Nanobody design against a putative heat shock protein 20 from Bodo saltans

The target was a putative heat shock protein 20 from Bodo saltans, possibly a single domain of the full protein. The site combined a short, charged helix with neighbouring strands and loops that carried both polar and hydrophobic side chains.

Target sequence: MKQMGGSSRYFAMTSSGWQPTTDVVQSERGYRVVTDLAGVKKDDIDVTMENNKLCISGNRPLPEWAQKDHSIVMNERGYGRFERCLQLPNAVQESTLRAALSDGVLEVTMDKIPTTTANTVRGANHIKID

Starting nanobody (VHH) sequence: QVQLQESGGGLVQPGGSLRLSCAASGFTDSIKAMRWYRQAPGEEREFVAFIRVSDGYTNYADSVKGRFTISRDNGKNTLYLQMNSLKPEDTAVYFCVANMSLIKRSWGQGTQVTVSS

Predicted complex (target, then binder):
């Protein structure tokens, strides 16, 4: 059994491939993750949530003009595969996960599980019948 | 409502080849992209290969480029992964995935690939 020190009490980001610029904001309600993916097609993007870890992955292909015989003067844009994962400090309701791509910007939202779950329990009625 | 069934896994020696298949059924017209993932014991699932349904564009994880090829048959209901020059580090359960949207997907049950001498 692997023991993880420094657990999920704070944001942890892991990345592979090129790293699209990303903002993460939160409120009492939930998280909003905003990622710049200009030139990435919607079908190339995969948004997953497992074990309270959000991952955004995909591919930005090298464009046809960049595949011609020419000299590179400056190459700041990332191309190829990318994956950015964010371990969320608060538990989220995975059924509330929403994602949309507009104007080259991916916006992902999800709701936190309320910190006042005691109030919700007093209305719950779960009876086991044997 | 898309069901996926992988086949073709097995035991192979280093340097050998194996071809995985994934048969799709159900509402297959809803599929926008297909992927292969793999998972070794004690590891997280990792991306292997991608194909876009609309135009057949493909891409690969760096660790498999030049050795693995993803493709679909003419009927578009079977996804393949041709694996060449296999290495022990390719040992994993391989999963076929069909994506219908940014967040909606179906997974196969996986097929074991073991590369050892």
């Amino acid at each position: 059994m692997k023991q993880m020190g420094g657990s999920s009490r704070y944001f942890a980001m892991t990345s592979s491939g090129w790293q699209p610029t990303t903002d993460v904001v939160q409120s009492e309600r939930g998280y909003r993750v905003v990622t710049d993916l200009a030139g990435v097609k919607k079908d190339d993007i995969d948004v997953t949530m497992e074990n309270n870890k959000l991952c955004i992955s995909g591919n930005r292909p090298l464009p046809e003009w960049a595949q011609k015989d020419h000299s590179i003067v400056m190459n700041e844009r990332g191309y190829g595969r990318f994956e950015r994962c964010l371990q969320l400090p608060n538990a989220v309701q995975e059924s509330t996960l929403r994602a949309a791509l507009s104007d080259g910007v991916l916006e992902v939202t999800m709701d936190k599980i309320p910190t006042t779950t005691a109030n919700t329990v007093r209305g719950a009625n779960h009876i086991k019948i044997d | 409502q898309v069901q996926l069934q992988e086949s073709g896994g097995g035991l192979v020696q280093p340097g050998g080849s194996l071809r995985l298949s994934c048969a799709a059924s159900g509402f297959t017209d809803s599929i926008k992209a297909m992927r292969w993932y793999r998972q070794a014991p004690g590891e997280e699932r990792e991306f292997v290969a991608f194909i876009r349904v609309s135009d057949g564009y493909t891409n690969y994880a760096d660790s498999v480029k030049g050795r693995f090829t993803i493709s679909r048959d003419n009927g578009k209901n079977t996804l393949y992964l041709q694996m060449n020059s296999l290495k022990p580090e390719d040992t994993a359960v391989y999963f076929c995935v069909a994506n219908m949207s940014l967040i909606k997907r179906s997974w196969g049950q996986g097929t074991q690939v073991t590369v050892s001498s």

All structures and binding outcomes here were computed by a prediction model, and none was measured in an experiment. Residues are numbered sequentially along each chain, not by an antibody scheme. Each design made one swap in the parent sequence, meaning the best sequence up to that point, and was compared with it.

R105S, in the nanobody's CDR3, sent computed binding sharply down. The arginine had formed a salt bridge with target D46 and a hydrogen bond to the backbone of target V47. Serine is uncharged and probably too short to reach either, and the model could not place the design with confidence.

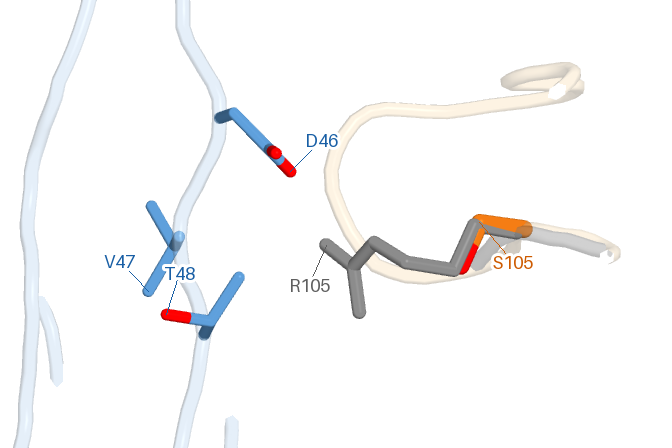
R105S overlaid on the parent's pose near target D46, V47 and T48, with the old side chain gray, the new one orange and target residues blue. In every panel, a dashed line is a polar contact in that particular model; the discussion ignores those that don't recur across predictions.

R52N, in CDR2, was predicted to diminish binding greatly. R52 had rested against target K41 and D43 and paired with target D44, despite the like charge of K41 close by. Asparagine removed that possible repulsion but also the salt bridge, and no reliable pose emerged.

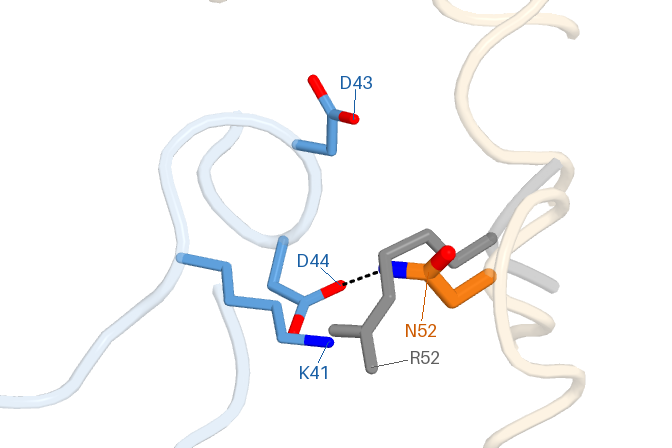
R52N beside target K41, D43 and D44.

With K32N, in CDR1, computed binding fell steeply. The lysine had only packed against target D43, yet without it the binding mode was uncertain. A long, positive side chain may suit this acidic stretch of helix better than a short, neutral one.

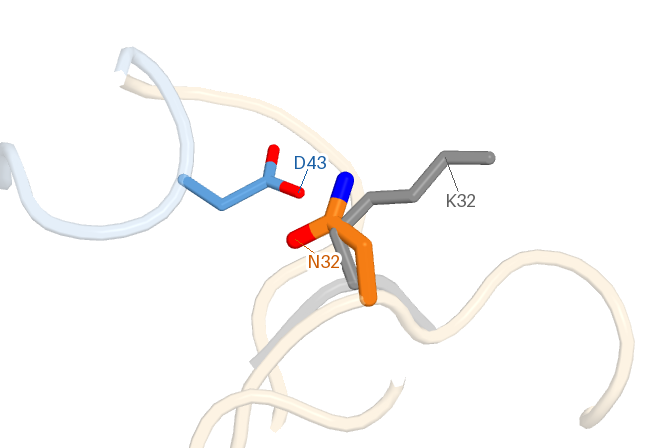
K32N overlaid on the parent's pose near target D43.

R52Y also lowered computed binding by a wide margin. Tyrosine has bulk to offer against target K41 and D43, but no charge to pair with D44. The model found no convincing placement, suggesting that size alone could not stand in for arginine.

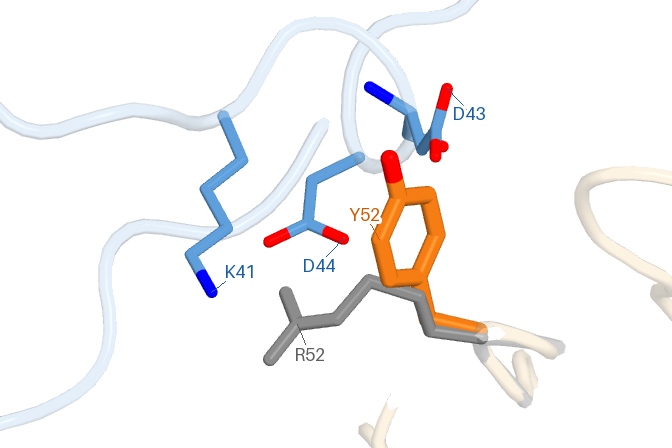
R52Y overlaid on the parent's pose near target K41, D43 and D44.

R105D was predicted to diminish binding severely. It put a negative charge where arginine had paired with target D46, plausibly turning attraction into repulsion. No dependable pose was obtained.

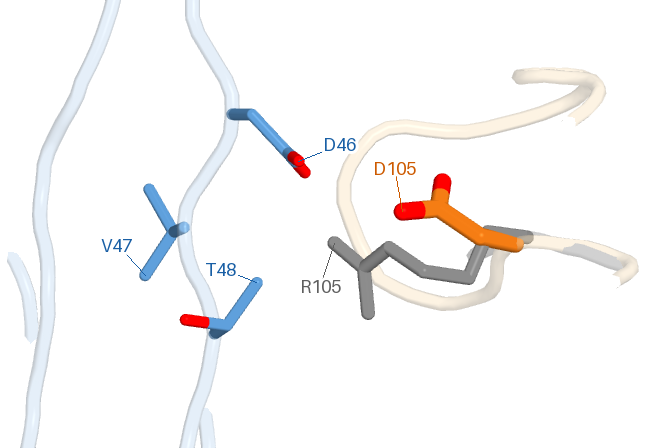
R105D overlaid on the parent's pose near target D46, V47 and T48.

Computed binding dropped far below the parent's with R35N, in CDR1. R35 had donated a hydrogen bond to the backbone of target D44 and lain against target D46. Asparagine can donate hydrogen bonds too, but probably lacked the reach and charge for this acidic patch, and the complex was left poorly defined.

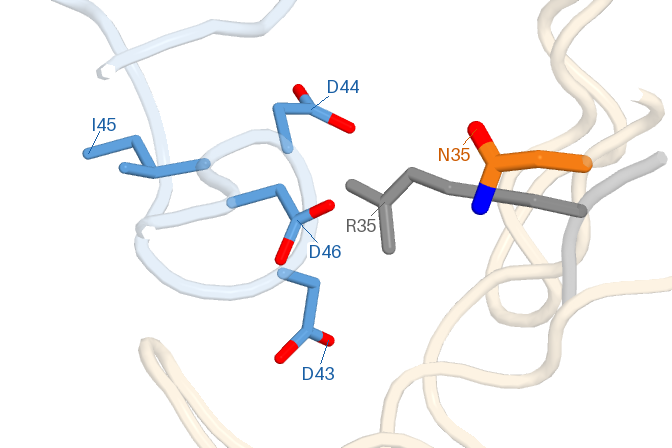
R35N beside target D43, D44, I45 and D46.

R105G brought a large fall in computed binding. Glycine left no side chain to engage target D46 or the V47 backbone, and may also have loosened CDR3. The model did not settle on a trustworthy pose.

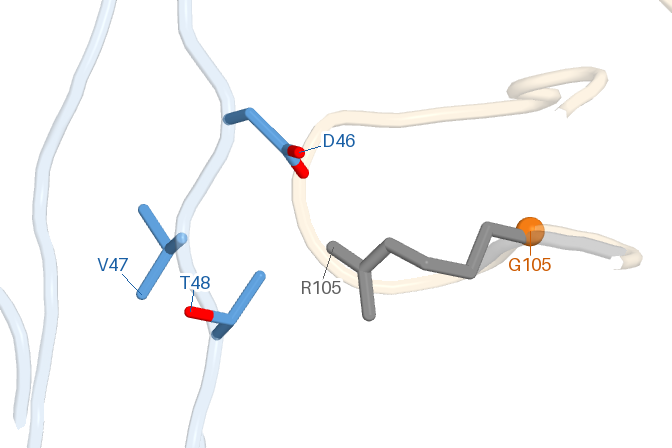
R105G overlaid on the parent's pose near target D46, V47 and T48.

Under R105E, computed binding again went down steeply, and the pose was unresolved. Glutamate is longer than aspartate, but it would still present an acid to target D46, and its charged group cannot donate the hydrogen bond that the V47 backbone had received.

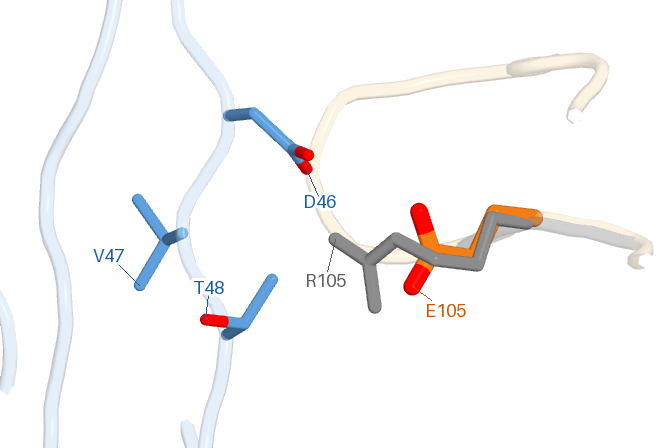
R105E overlaid on the parent's pose near target D46, V47 and T48.

R52K was predicted to diminish binding heavily. Lysine kept the positive charge that had paired with target D44, yet gave no credible pose. Charge alone thus appeared insufficient, and arginine's longer reach and flat guanidinium group, which can donate hydrogen bonds in several directions, may have mattered.

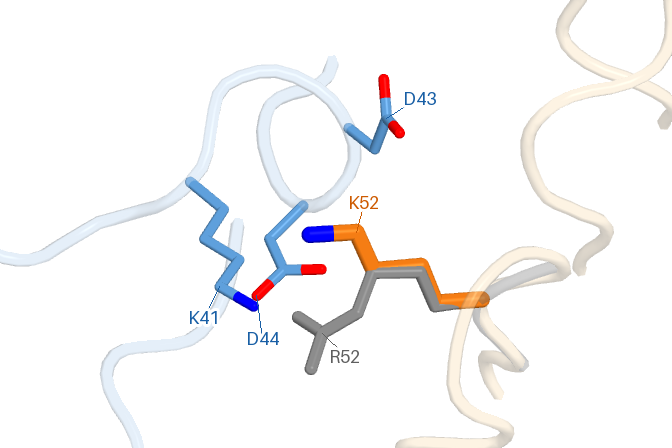
R52K overlaid on the parent's pose near target K41, D43 and D44.

I103Y, in CDR3, pushed computed binding far down. The isoleucine had nestled against the hydrophobic target residues V47 and L97. A larger ring with a polar tip may have fitted that spot poorly, though the placement was too uncertain to show how.

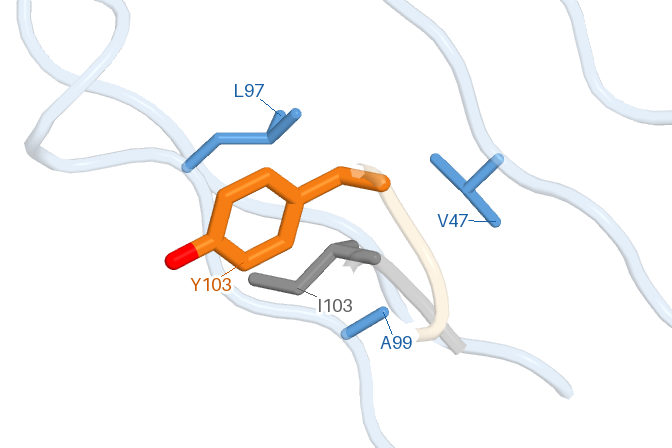
I103Y beside target V47, L97 and A99.

R52P took computed binding down, though less drastically than the earlier swaps at this position. Proline kept no stable contact with the target, so the salt bridge to D44 was gone. The pose shifted, and nanobody Y57 lost both its hydrogen bond to target N59 and its packing against target P61. These losses fitted a decline, but did not explain why proline cost less than the other replacements.

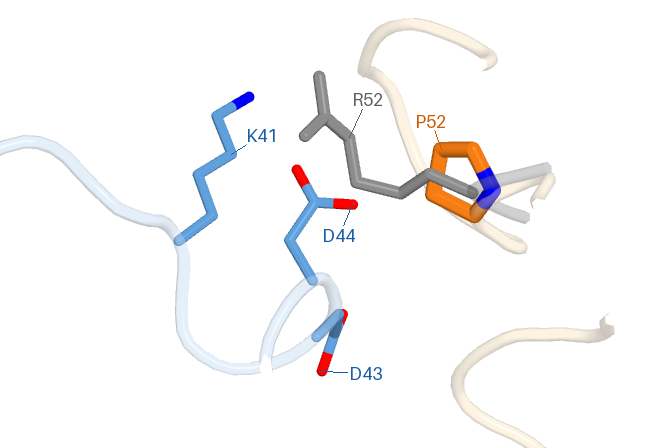
R52P beside target K41, D43 and D44.

For R52D, the predicted loss of binding was large, and no pose was well supported. Aspartate might have complemented target K41, but it would also have faced the acidic D43 and D44. Pairing with the acidic side of this patch seemed to count for more than relieving the like charge near K41.

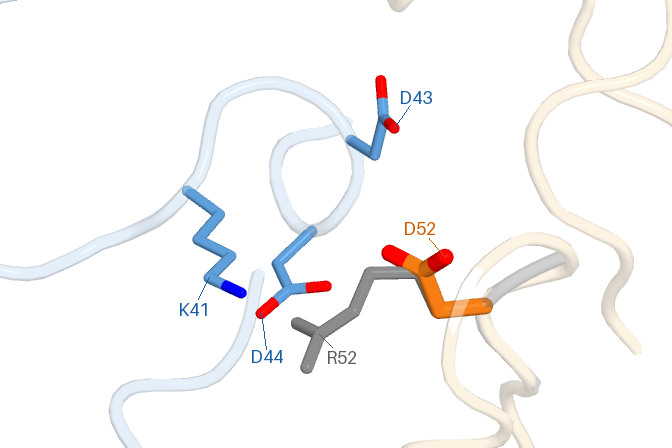
R52D overlaid on the parent's pose near target K41, D43 and D44.

I103R was predicted to diminish binding sharply. It replaced a compact, nonpolar side chain with a long, charged one next to target V47 and L97, where a charge would presumably be costly to bury. The model could not dock this design reliably.

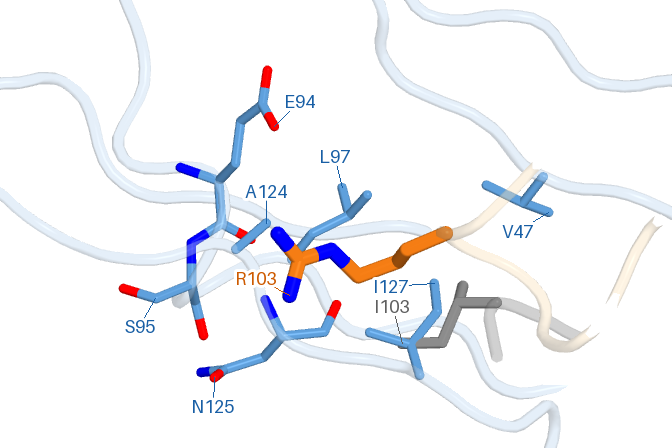
I103R with target V47, L97 and nearby residues, including E94 and I127.

With N59Y, in CDR2, computed binding went up. The nanobody's asparagine had touched the target's own N59 and R81, and had hydrogen-bonded to R81. The tyrosine kept only the packing against target N59, while framework Y37 of the nanobody lost its hydrogen bond to target D46. The ring may have offered a broader packing surface, but the contacts alone did not account for the gain. The N59Y design became the parent sequence.

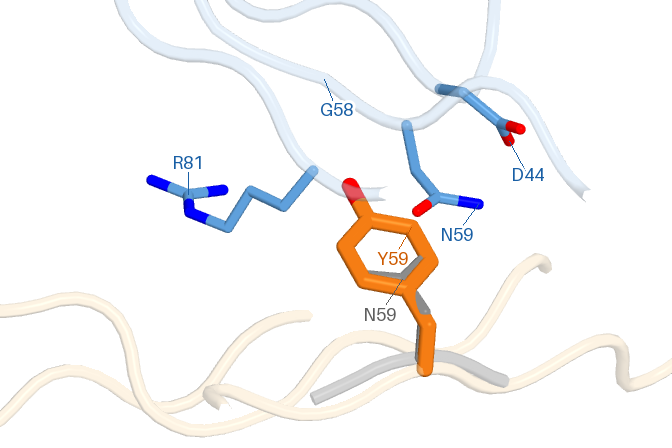
Nanobody N59Y beside target D44, G58, N59 and R81.

R105Q, made in this new parent, cut computed binding severely. Here R105 had also packed against target T48, in addition to its bonds with D46 and the V47 backbone. Glutamine is fairly long and can donate hydrogen bonds, but it is neutral, and the pose was again in doubt. Every replacement tried here had removed the positive charge, making the lost salt bridge a likely common cause.

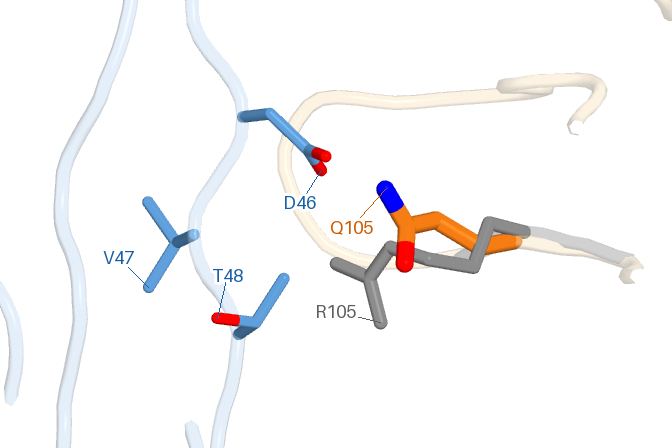
R105Q overlaid on the parent's pose near target D46, V47 and T48.

Computed binding went a long way down with I103W. The tryptophan lay against target A99 and I129 instead of V47 and L97, and nanobody Y37 regained its hydrogen bond to target D46. Those contacts evidently did not compensate. As with tyrosine and arginine, the side chain was probably too large for the place isoleucine had occupied.

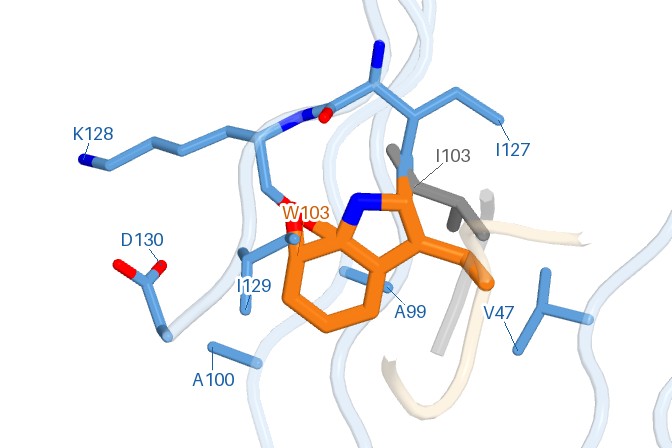
I103W with target V47, A99, A100 and the stretch from I127 to D130.

L102M, in CDR3, was predicted to boost binding. The leucine had sat among target K42, I45, A99, A100 and L106, with its backbone hydrogen-bonded to that of target V47. Methionine preserved all of this and also reached target L101. Its longer, flexible, unbranched chain probably filled the largely hydrophobic pocket more completely, and the swap was kept.

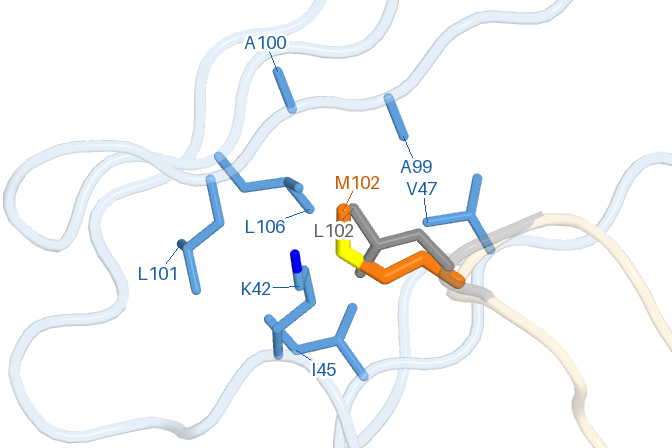
L102M among target K42, I45, V47, A99, A100, L101 and L106.

The best design overall was N59Y/L102M. Its computed binding was far above that of the starting nanobody, and its interface was predicted with confidence.

Final sequence: QVQLQESGGGLVQPGGSLRLSCAASGFTDSIKAMRWYRQAPGEEREFVAFIRVSDGYTYYADSVKGRFTISRDNGKNTLYLQMNSLKPEDTAVYFCVANMSMIKRSWGQGTQVTVSS

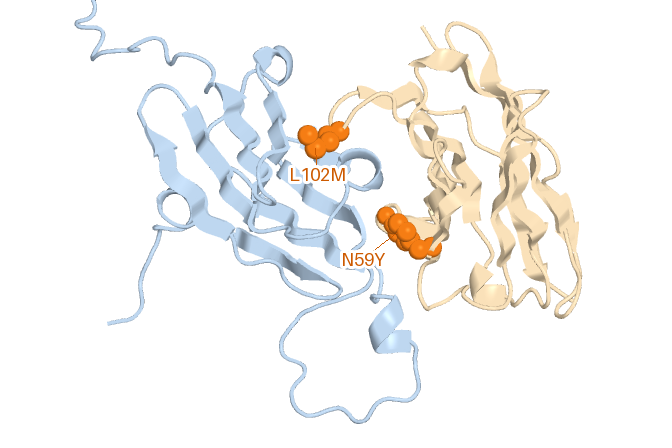
The whole final complex, with the target pale blue, the nanobody pale orange and the side chains changed by N59Y/L102M as orange spheres.

Taken together, the predictions favored long, positive nanobody side chains along the target's acidic stretch: K32 against D43, R52 paired with D44, R35 at the D44 backbone, and R105 paired with D46 and bonded to the V47 backbone. Next to this they favored well-fitted hydrophobic residues in CDR3, with methionine at 102 in the pocket around target I45, A99, A100, L101 and L106, and a compact isoleucine at 103 against target V47 and L97. Tyrosine was preferred to asparagine at nanobody position 59. The final model also had nanobody R45 paired with target E50, F47 against R81, F50 against D44, Y57 against N59 and P61, and N99 bonded to D46, though no swap tested those nanobody positions. The predictions argued against asparagine at 32 or 35, neutral or acidic residues at 52 or 105, even lysine at 52, and bulky or charged side chains at 103.